# An antibody Fv against molybdopterin adenylyltransferase

The target, molybdopterin adenylyltransferase from Actinomycetes: MSYDLTGTGARIIVVNDRVISGERSDKAGPAARARIEEAGLSPVDLAVVAEDAGQVRTALAAALETPARLVLVLGGTGFNRRDRVPEEVRAVIEVELPGIAEQIRAHGLENTPLSSLSREVVGVTSRDAHGALVVASPGSRGGASDTLDVVVPLLPHVLAQLDEE

The starting antibody Fv: VH: EVQLVESGGGLVQPGGSLRLSCAASGFTRSIKRMNWVRQAPGKGLEWVSYISKNGSIIYYADSVKGRFTISRDNAKNSLYLQMNSLRAEDTAVYYCAREDYTEDDSEIWDHWGQGTLVTVSS VL: DIQLTQSPSSLSASVGDRVTITCQASQDIYDDLNWYQQKPGKAPKLLIYDATSLQTGVPSRFSGSGSGTDFTFTISSLQPEDIATYYCQQNLTTSGYTFGGGTKVEIK

Here is the predicted structure of the unmutated complex.
């Protein structure tokens, strides 16, 4: 029944202007990488980009050129002009899984009613064994943790279904 | 303002079982990532187990894996540690600790209980 | 697993002395290193988080520095109430949260 995640690759894309500028260290990316590795995935690679639709698009394209089966995008999920991650993620997914996104928001509501303002998107890039699960997640360390609490237990089931084709 | 109170410790024979509880009280939401940490008499702190907010992710230290089970009941603001097949080396004060994050996105263990003593002795 | 090597295991100092404790991680843990104080018979209390940040309500004589693998905890002027065992803790990984071996601080 369960898909074995051992040796399954992942990519993390941190979308944060303050990290790029050096104004802040990246707290969310390394913690998310550690959690994904603890679940058995490897290799887990991390990239940091600006809050810019073009940079997000380029980073997503690069991630999808690898064998990675999980692509986690941290940040850019609000509704300001610079918050373009949901749109860029929708552009690369074939099948959206809105139930997972709703679970992530519900999990975040345990901490703050502001979770309702976040525009998480989750979907698969294709309907076969080449498909990857792509997740647009809040960019904070706590938000990334909430996302992974939901996504990691579901990932074996998602990949098992994709691999049936 | 948040207080954590462990209970359920006591004297038990090797091979026996014991169930620890950690009750959270206070003003704020109490659904947080939780840990059990133990400290043998005169020794340092040893992490034992972790449980995520919704219980979907659980980890154990190798020394207790297969014998201990962490669980939670969020409706009761309670955390549990079921300890089976107890050994003398499990003798320790057991603490529950709550994780949270700061305004600047740092993950901390901001609250600890007072501890409950477990003694495993023939 | 990440290992934390804490030095010294114990020390004895006079009131007013500067006290320094070190913690070395077996791999890069960025700034995910916390410092706790544990007084006899009590639960640990968080003093410093993220290597350098002072927890609310903690006296300013306590400080932390370092990043990566090498970390230092300092008491600028030791007070009688600072008699305790001090622990470093890495918080990068979810499983296997690792504590240092502790440093017992006593007054001469």
């Amino acid at each position: 029944m369960s898909y074995d995640l051992t040796g399954t690759g992942a990519r993390i894309i941190v979308v944060n202007d303050r990290v790029i500028s050096g104004e802040r260290s990246d707290k969310a990316g390394p913690a998310a990488r550690a959690r994904i590795e603890e679940a058995g995935l490897s290799p887990v690679d991390l990239a940091v980009v600006a809050e810019d639709a073009g940079q997000v698009r380029t980073a997503l394209a690069a991630a999808l050129e690898t064998p990675a089966r999980l692509v986690l995008v941290l940040g850019g999920t609000g509704f300001n002009r610079r918050d373009r991650v949901p749109e860029e993620v929708r552009a690369v997914i074939e099948v959206e899984l809105p139930g997972i996104a709703e679970q992530i928001r519900a999990h975040g509501l345990e901490n703050t009613p502001l979770s309702s303002l976040s525009r998480e998107v989750v979907g698969v890039t294709s309907r076969d064994a080449h498909g990857a699960l792509v997740v647009a997640s809040p960019g904070s360390r706590g938000g990334a943790s909430d996302t992974l609490d939901v996504v990691v237990p579901l990932l074996p089931h998602v990949l098992a279904q994709l691999d049936e084709e | 303002e948040v207080q954590l109170v462990e209970s359920g410790g006591g004297l038990v024979q090797p091979g026996g079982s014991l169930r620890l509880s950690c009750a959270a009280s206070g003003f704020t939401r109490s659904i947080k990532r939780m840990n059990w940490v133990r400290q043998a008499p005169g020794k340092g702190l040893e992490w034992v187990s972790y449980i995520s907010k919704n219980g979907s992710i659980i980890y154990y230290a190798d020394s207790v894996k297969g014998r201990f089970t962490i669980s939670r009941d969020n409706a009761k603001n309670s955390l549990y540690l079921q300890m089976n097949s107890l050994r003398a080396e499990d003798t320790a004060v057991y603490y529950c600790a709550r994780e949270d994050y700061t305004e600047d996105d740092s993950e901390i263990w901001d609250h600890w209980g007072q501890g409950t003593l477990v003694t495993v002795s023939s | 697993d990440i290992q934390l090597t804490q030095s010294p295991s114990s020390l004895s100092a006079s009131v007013g002395d500067r006290v320094t404790i070190t913690c070395q991680a077996s791999q890069d843990i960025y700034d995910d290193l916390n410092w706790y104080q544990q007084k006899p018979g009590k639960a640990p209390k968080l003093l410093i988080y993220d290597a350098t940040s002072l927890q609310t309500g903690v006296p300013s004589r306590f400080s932390g520095s370092g990043s990566g693998t090498d970390f230092t905890f300092t008491i600028s002027s030791l007070q009688p109430e600072d008699i305790a065992t001090y622990y470093c803790q890495q918080n990068l990984t979810t499983s296997g949260y690792t504590f240092g071996g502790g440093t017992k601080v006593e007054i001469k």

The site is mostly helical and rich in charge. It includes target residues K27 to E38, a patch around H107, E110 and N111, and a stretch from the loop residue S140 through R141 to D146 and D149. At the outset, heavy-chain R33 and K53 pair with these target aspartates, while heavy-chain E107 and light-chain D32 pair with target R141.

Numbering is sequential along each chain, without an antibody numbering scheme. All structures and outcomes here are computed predictions, not experimental measurements. Each round modifies the best design so far, called the reference, and is judged against it.

## Round 1: heavy-chain Y50F/D105N

This pair is predicted to destabilize the complex severely, and the reference stands. In CDR-H2, heavy-chain Y50 hydrogen-bonds to target R35 through a hydroxyl that phenylalanine lacks. In CDR-H3, D105 accepts hydrogen bonds from the backbone of target R141 and G142, a role that generally suits a carboxylate better than a neutral amide. Either change could be responsible, and the variant yields no reliable pose in which to check.

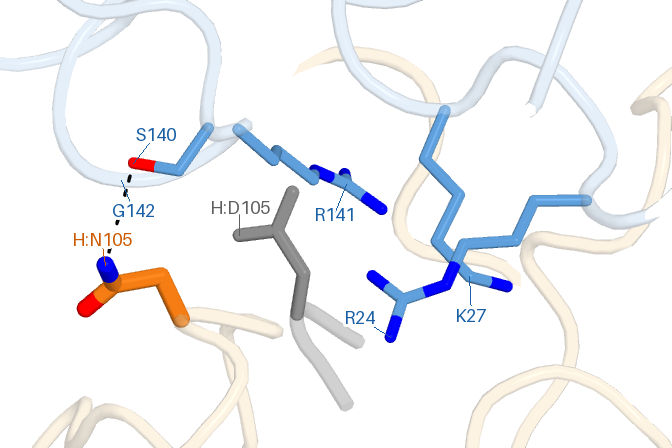
Heavy-chain D105N near target S140, R141 and G142, with the old side chain in gray, the new one in orange and target residues in blue. Dashes in these pictures mark polar contacts in a single prediction; the description keeps to bonds found in a majority of the models.

## Round 2: heavy-chain S106I and light-chain Y30L

Predicted affinity decreases sharply, so neither replacement is kept. Heavy-chain S106 in CDR-H3 only grazes target K27, whereas light-chain Y30 in CDR-L1 rests against target P30. Aromatic rings stack well on proline, and leucine may be a poor substitute; a branched isoleucine might also disturb CDR-H3. The variant's placement is too uncertain to favor either explanation.

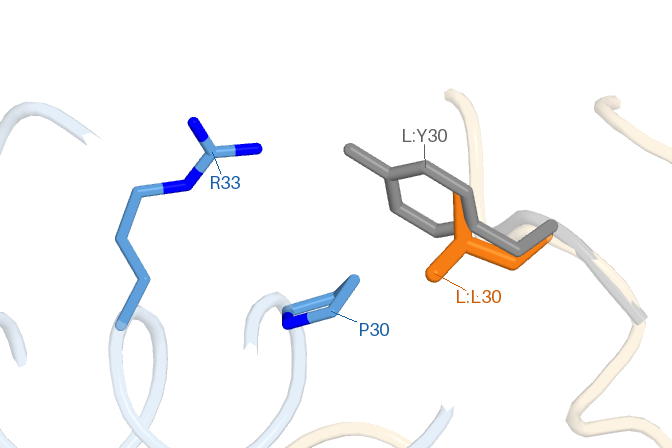
Light-chain Y30L beside target P30 and R33, with the variant laid onto the earlier design's pose.

## Round 3: heavy-chain I57W

Tryptophan is predicted to be tolerated, with no clear gain, and the reference is unchanged. Heavy-chain I57 in CDR-H2 lies against target D149. The larger indole keeps that contact and extends to target R35, A39 and V152. There is evidently room for it in the model, but covering more of this partly charged surface brings no apparent reward.

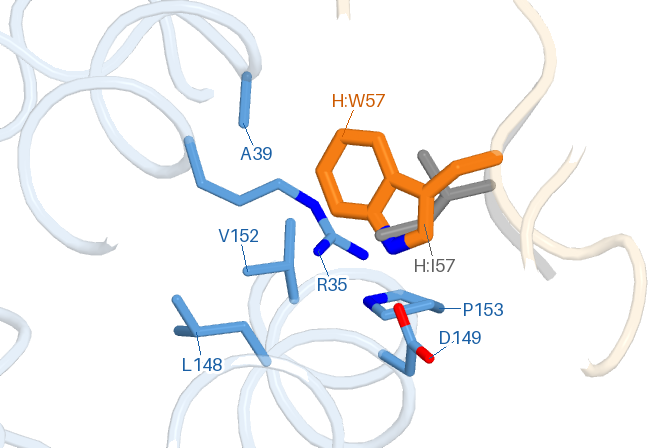
Heavy-chain I57W among target R35, A39, D149 and V152.

## Round 4: heavy-chain E107L

This replacement is predicted to stabilize the complex, and the variant becomes the reference. Heavy-chain E107 in CDR-H3 both lies against target R141 and forms a salt bridge with it. Leucine keeps only the packing, and light-chain T94 also loses a side-chain hydrogen bond to target E38.

A plausible reading is that R141, already paired with light-chain D32 and close to heavy-chain D105, has little need of another acid. Leucine can cover the arginine's aliphatic stem without the cost of stripping water from a carboxylate.

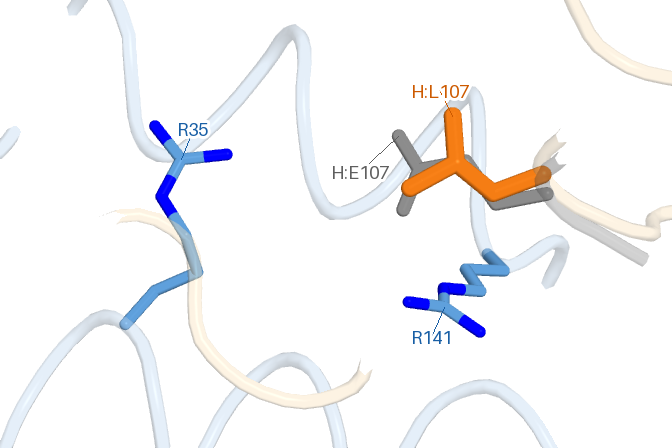
Heavy-chain E107L with target R35 and R141.

## Round 5: heavy-chain K53G and light-chain T93I

The variant is predicted to bind worse and is set aside. In the reference, heavy-chain K53 in CDR-H2 forms salt bridges with target E110 and D146, hydrogen-bonds to N111 and the H107 backbone, and lies along H107. Glycine gives up this network and merely brushes H107 and E110. Light-chain position 93 in CDR-L3 makes only marginal contact with target A34 and E38 as either threonine or isoleucine. The missing lysine is the likelier cause, although this round does not isolate it.

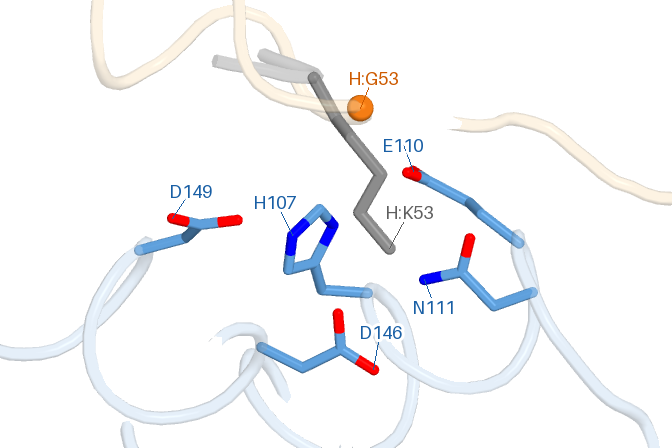
Heavy-chain K53G facing target H107, E110, N111 and D146.

## Round 6: heavy-chain K53N

Asparagine is predicted to be damaging, and lysine stays. Heavy-chain N53 still touches target H107 and hydrogen-bonds to N111, but the salt bridges to E110 and D146 and the bond to the H107 backbone disappear. Some distant hydrogen bonds, to target G142 and E38, also go. Polarity alone seems insufficient here: this acidic patch appears to call for lysine's reach and positive charge.

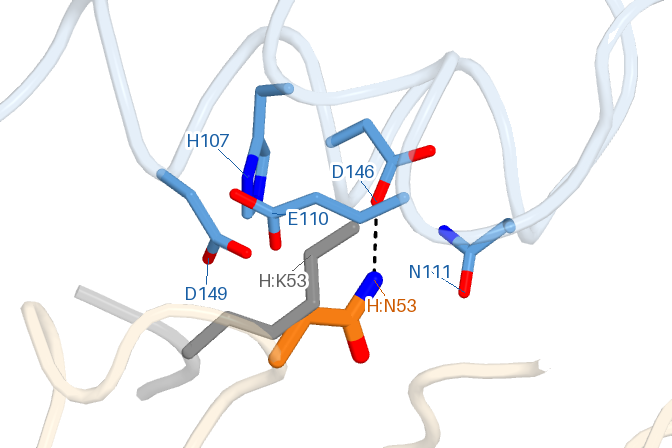
Heavy-chain K53N near target H107, E110, N111 and D146.

## Round 7: heavy-chain Y101G

A large decrease in predicted affinity follows, and the reference is retained. Heavy-chain Y101 in CDR-H3 sits against target R141 and G142, whereas glycine makes no lasting contact. Heavy-chain R33 also loses its contact with target S145 and its salt bridge to D149. The ring probably fills the space left open by G142, which has no side chain, and helps hold neighboring contacts in place. Glycine may additionally loosen the antibody loop.

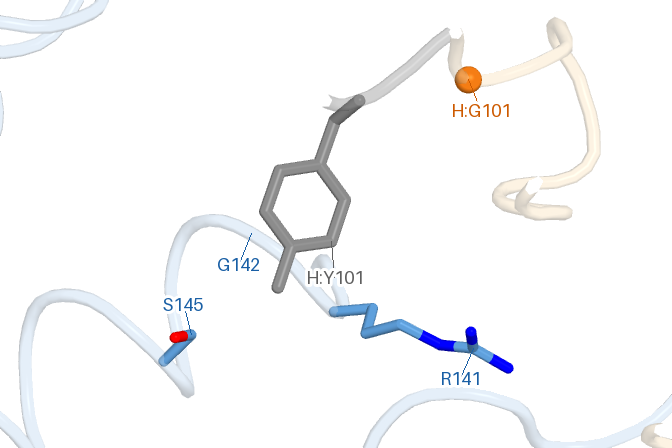
Heavy-chain Y101G beside target R141, G142 and S145.

## Round 8: heavy-chain D104L

Predicted affinity is essentially unchanged, and the replacement is not carried forward. In the current reference, heavy-chain D104 in CDR-H3 only skims target K27; leucine likewise skims K27 and R24. A few polar contacts shift elsewhere without net effect. Trading an acid for a hydrophobic residue appears to matter little at this fringe of the interface.

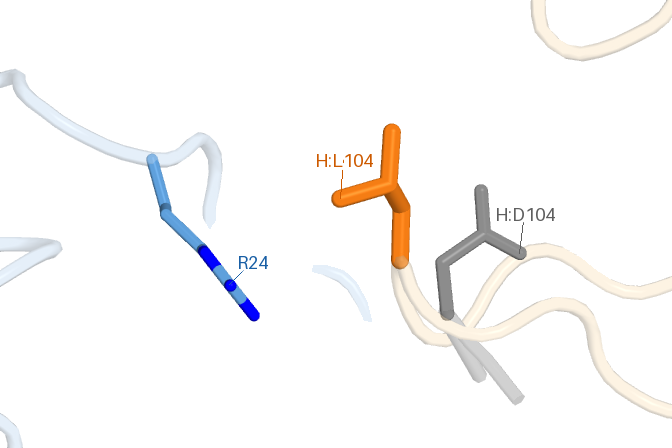
Heavy-chain D104L near target R24.

## Round 9: heavy-chain K53L

Leucine is predicted to destabilize the complex, leaving the reference in place. Heavy-chain L53 leans on target E110 but can form none of lysine's salt bridges or side-chain hydrogen bonds. Nearby, heavy-chain S56 loses its bond to the backbone of target D149. With glycine, asparagine and leucine all falling short, the simplest inference is that the charged tip matters more than bulk.

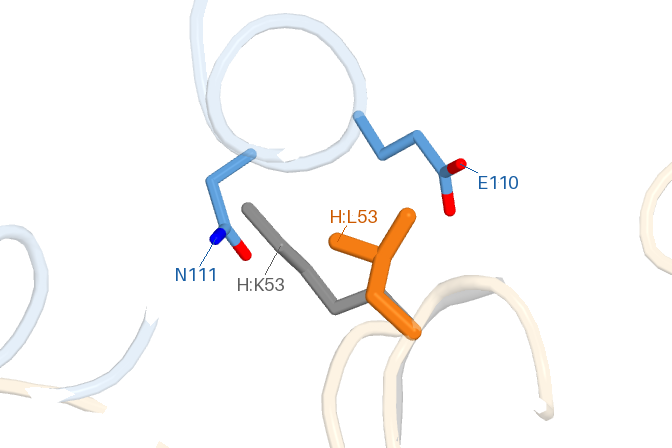
Heavy-chain K53L beside target E110 and N111, with the old binder laid onto the new pose.

## Round 10: heavy-chain K53N/L107E

Together these replacements are predicted to bind far worse, and both are discarded. Heavy-chain N53 again retains contact with target H107 and N111 while losing the salt bridges. Heavy-chain E107 regains its salt bridge to target R141, yet the predicted loss exceeds that of K53N alone in round 6. This supports round 4: leucine appears the better neighbor for R141, even though glutamate offers the complementary charge.

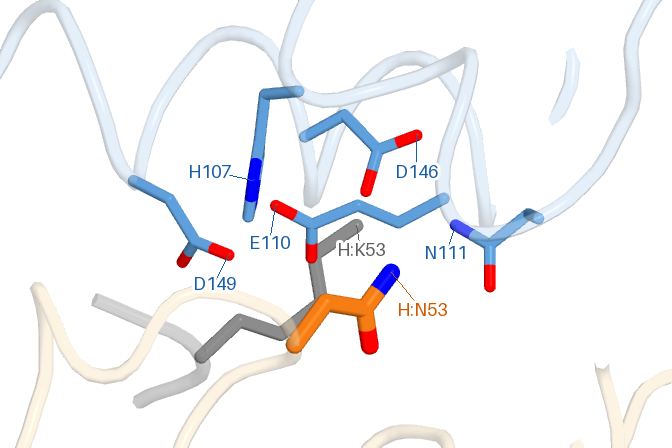
Heavy-chain K53N with target H107, E110, N111 and D146.

## Round 11: light-chain N91L

Predicted affinity increases, and this variant takes over as the reference. Light-chain position 91 in CDR-L3 hydrogen-bonds to target R141 through its backbone, so the bond survives the change of side chain. Elsewhere, light-chain D31 loses a salt bridge to target K27 and S95 loses a backbone bond to E38. The contacts do not explain the gain; better packing within the antibody is one untested possibility.

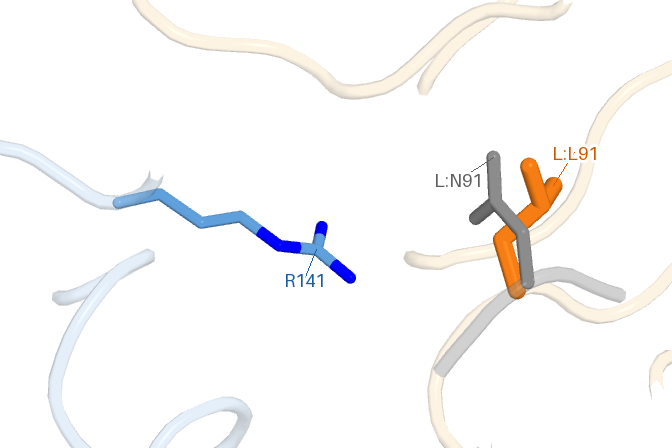
Light-chain N91L next to target R141.

## Round 12: heavy-chain I31S and light-chain T93Y

The combination is predicted to be advantageous, and both replacements enter the reference. In CDR-H1, heavy-chain S31 exchanges isoleucine's nonpolar contact with target E110 for a hydrogen bond, while keeping the backbone bond to N111. Light-chain Y93 settles against target A34 and E38, which threonine hardly reached, and nearby S95 gains hydrogen bonds to E38. A hydroxyl suits a carboxylate and a broad ring can cover a helix face, but the credit cannot be divided between them.

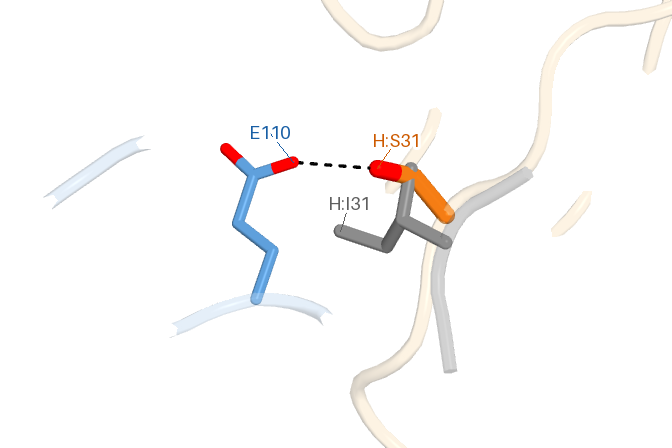
Heavy-chain I31S beside target E110.

## Round 13: heavy-chain D105E and light-chain Y30P

These replacements are predicted to be damaging and are dropped. Heavy-chain E105 still touches target S140 but loses aspartate's hydrogen bonds to the R141 and G142 backbone, suggesting that the longer side chain misplaces the carboxylate. Proline at light-chain position 30 has no steady contact with the target, so the tyrosine's packing against target P30 is lost too. Either loss could account for the result.

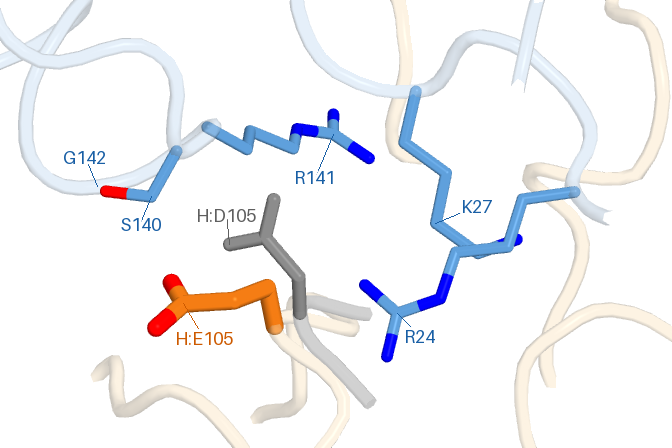
Heavy-chain D105E near target S140, R141 and G142.

## Round 14: heavy-chain I57V and light-chain Y30I

The variant is predicted to bind worse, and the reference holds. The shorter heavy-chain V57 draws back from target D149, making only glancing contact there and at R35. Light-chain I30 still meets target P30, though without an aromatic face. Hydrogen bonds to target E110, N111 and G142 are lost elsewhere. Poorer packing at either replaced position is plausible, and the two are not separated.

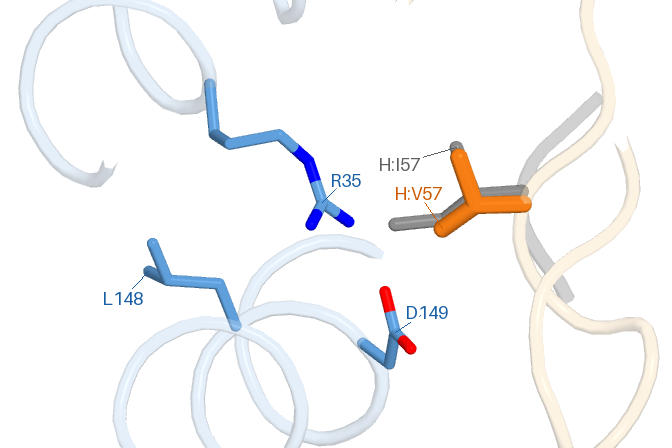
Heavy-chain I57V near target R35, L148 and D149.

## What the target asks of a binder

The best design is the reference from round 12, carrying heavy-chain I31S/E107L and light-chain N91L/T93Y. It is predicted to bind far better than the start, and its interface is modelled with confidence.

Its sequences: VH: EVQLVESGGGLVQPGGSLRLSCAASGFTRSSKRMNWVRQAPGKGLEWVSYISKNGSIIYYADSVKGRFTISRDNAKNSLYLQMNSLRAEDTAVYYCAREDYTEDDSLIWDHWGQGTLVTVSS VL: DIQLTQSPSSLSASVGDRVTITCQASQDIYDDLNWYQQKPGKAPKLLIYDATSLQTGVPSRFSGSGSGTDFTFTISSLQPEDIATYYCQQLLYTSGYTFGGGTKVEIK

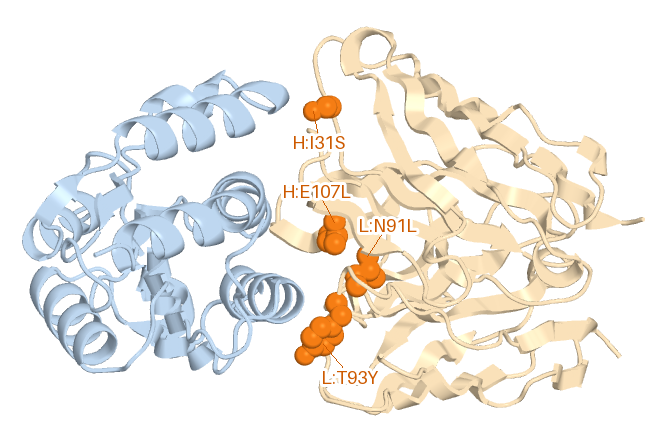
The whole final complex, with the target in pale blue, the binder in pale orange and the side chains that differ from the start as orange spheres.

The predictions favor a long, positive side chain at heavy-chain 53, facing target D146 and its neighbors, and tyrosine at heavy-chain 101 against R141 and G142. Around target R141 they prefer leucine to glutamate at heavy-chain 107, and leucine to asparagine at light-chain 91. Serine at heavy-chain 31 and tyrosine at light-chain 93 are favored as a pair. The model also retains salt bridges from heavy-chain R33 to target D146 and D149, and from light-chain D32 and D50 to target R141 and K27 respectively, though these positions are never varied.

Heavy-chain D105 and light-chain Y30 look worth preserving, with the caveat that each is changed only alongside another residue. Extra bulk at heavy-chain 57 and leucine at 104 offer no predicted benefit. Above all, the predictions argue against removing the charge at heavy-chain 53, stripping the ring from 101, or restoring an acid at 107 for the sake of a salt bridge.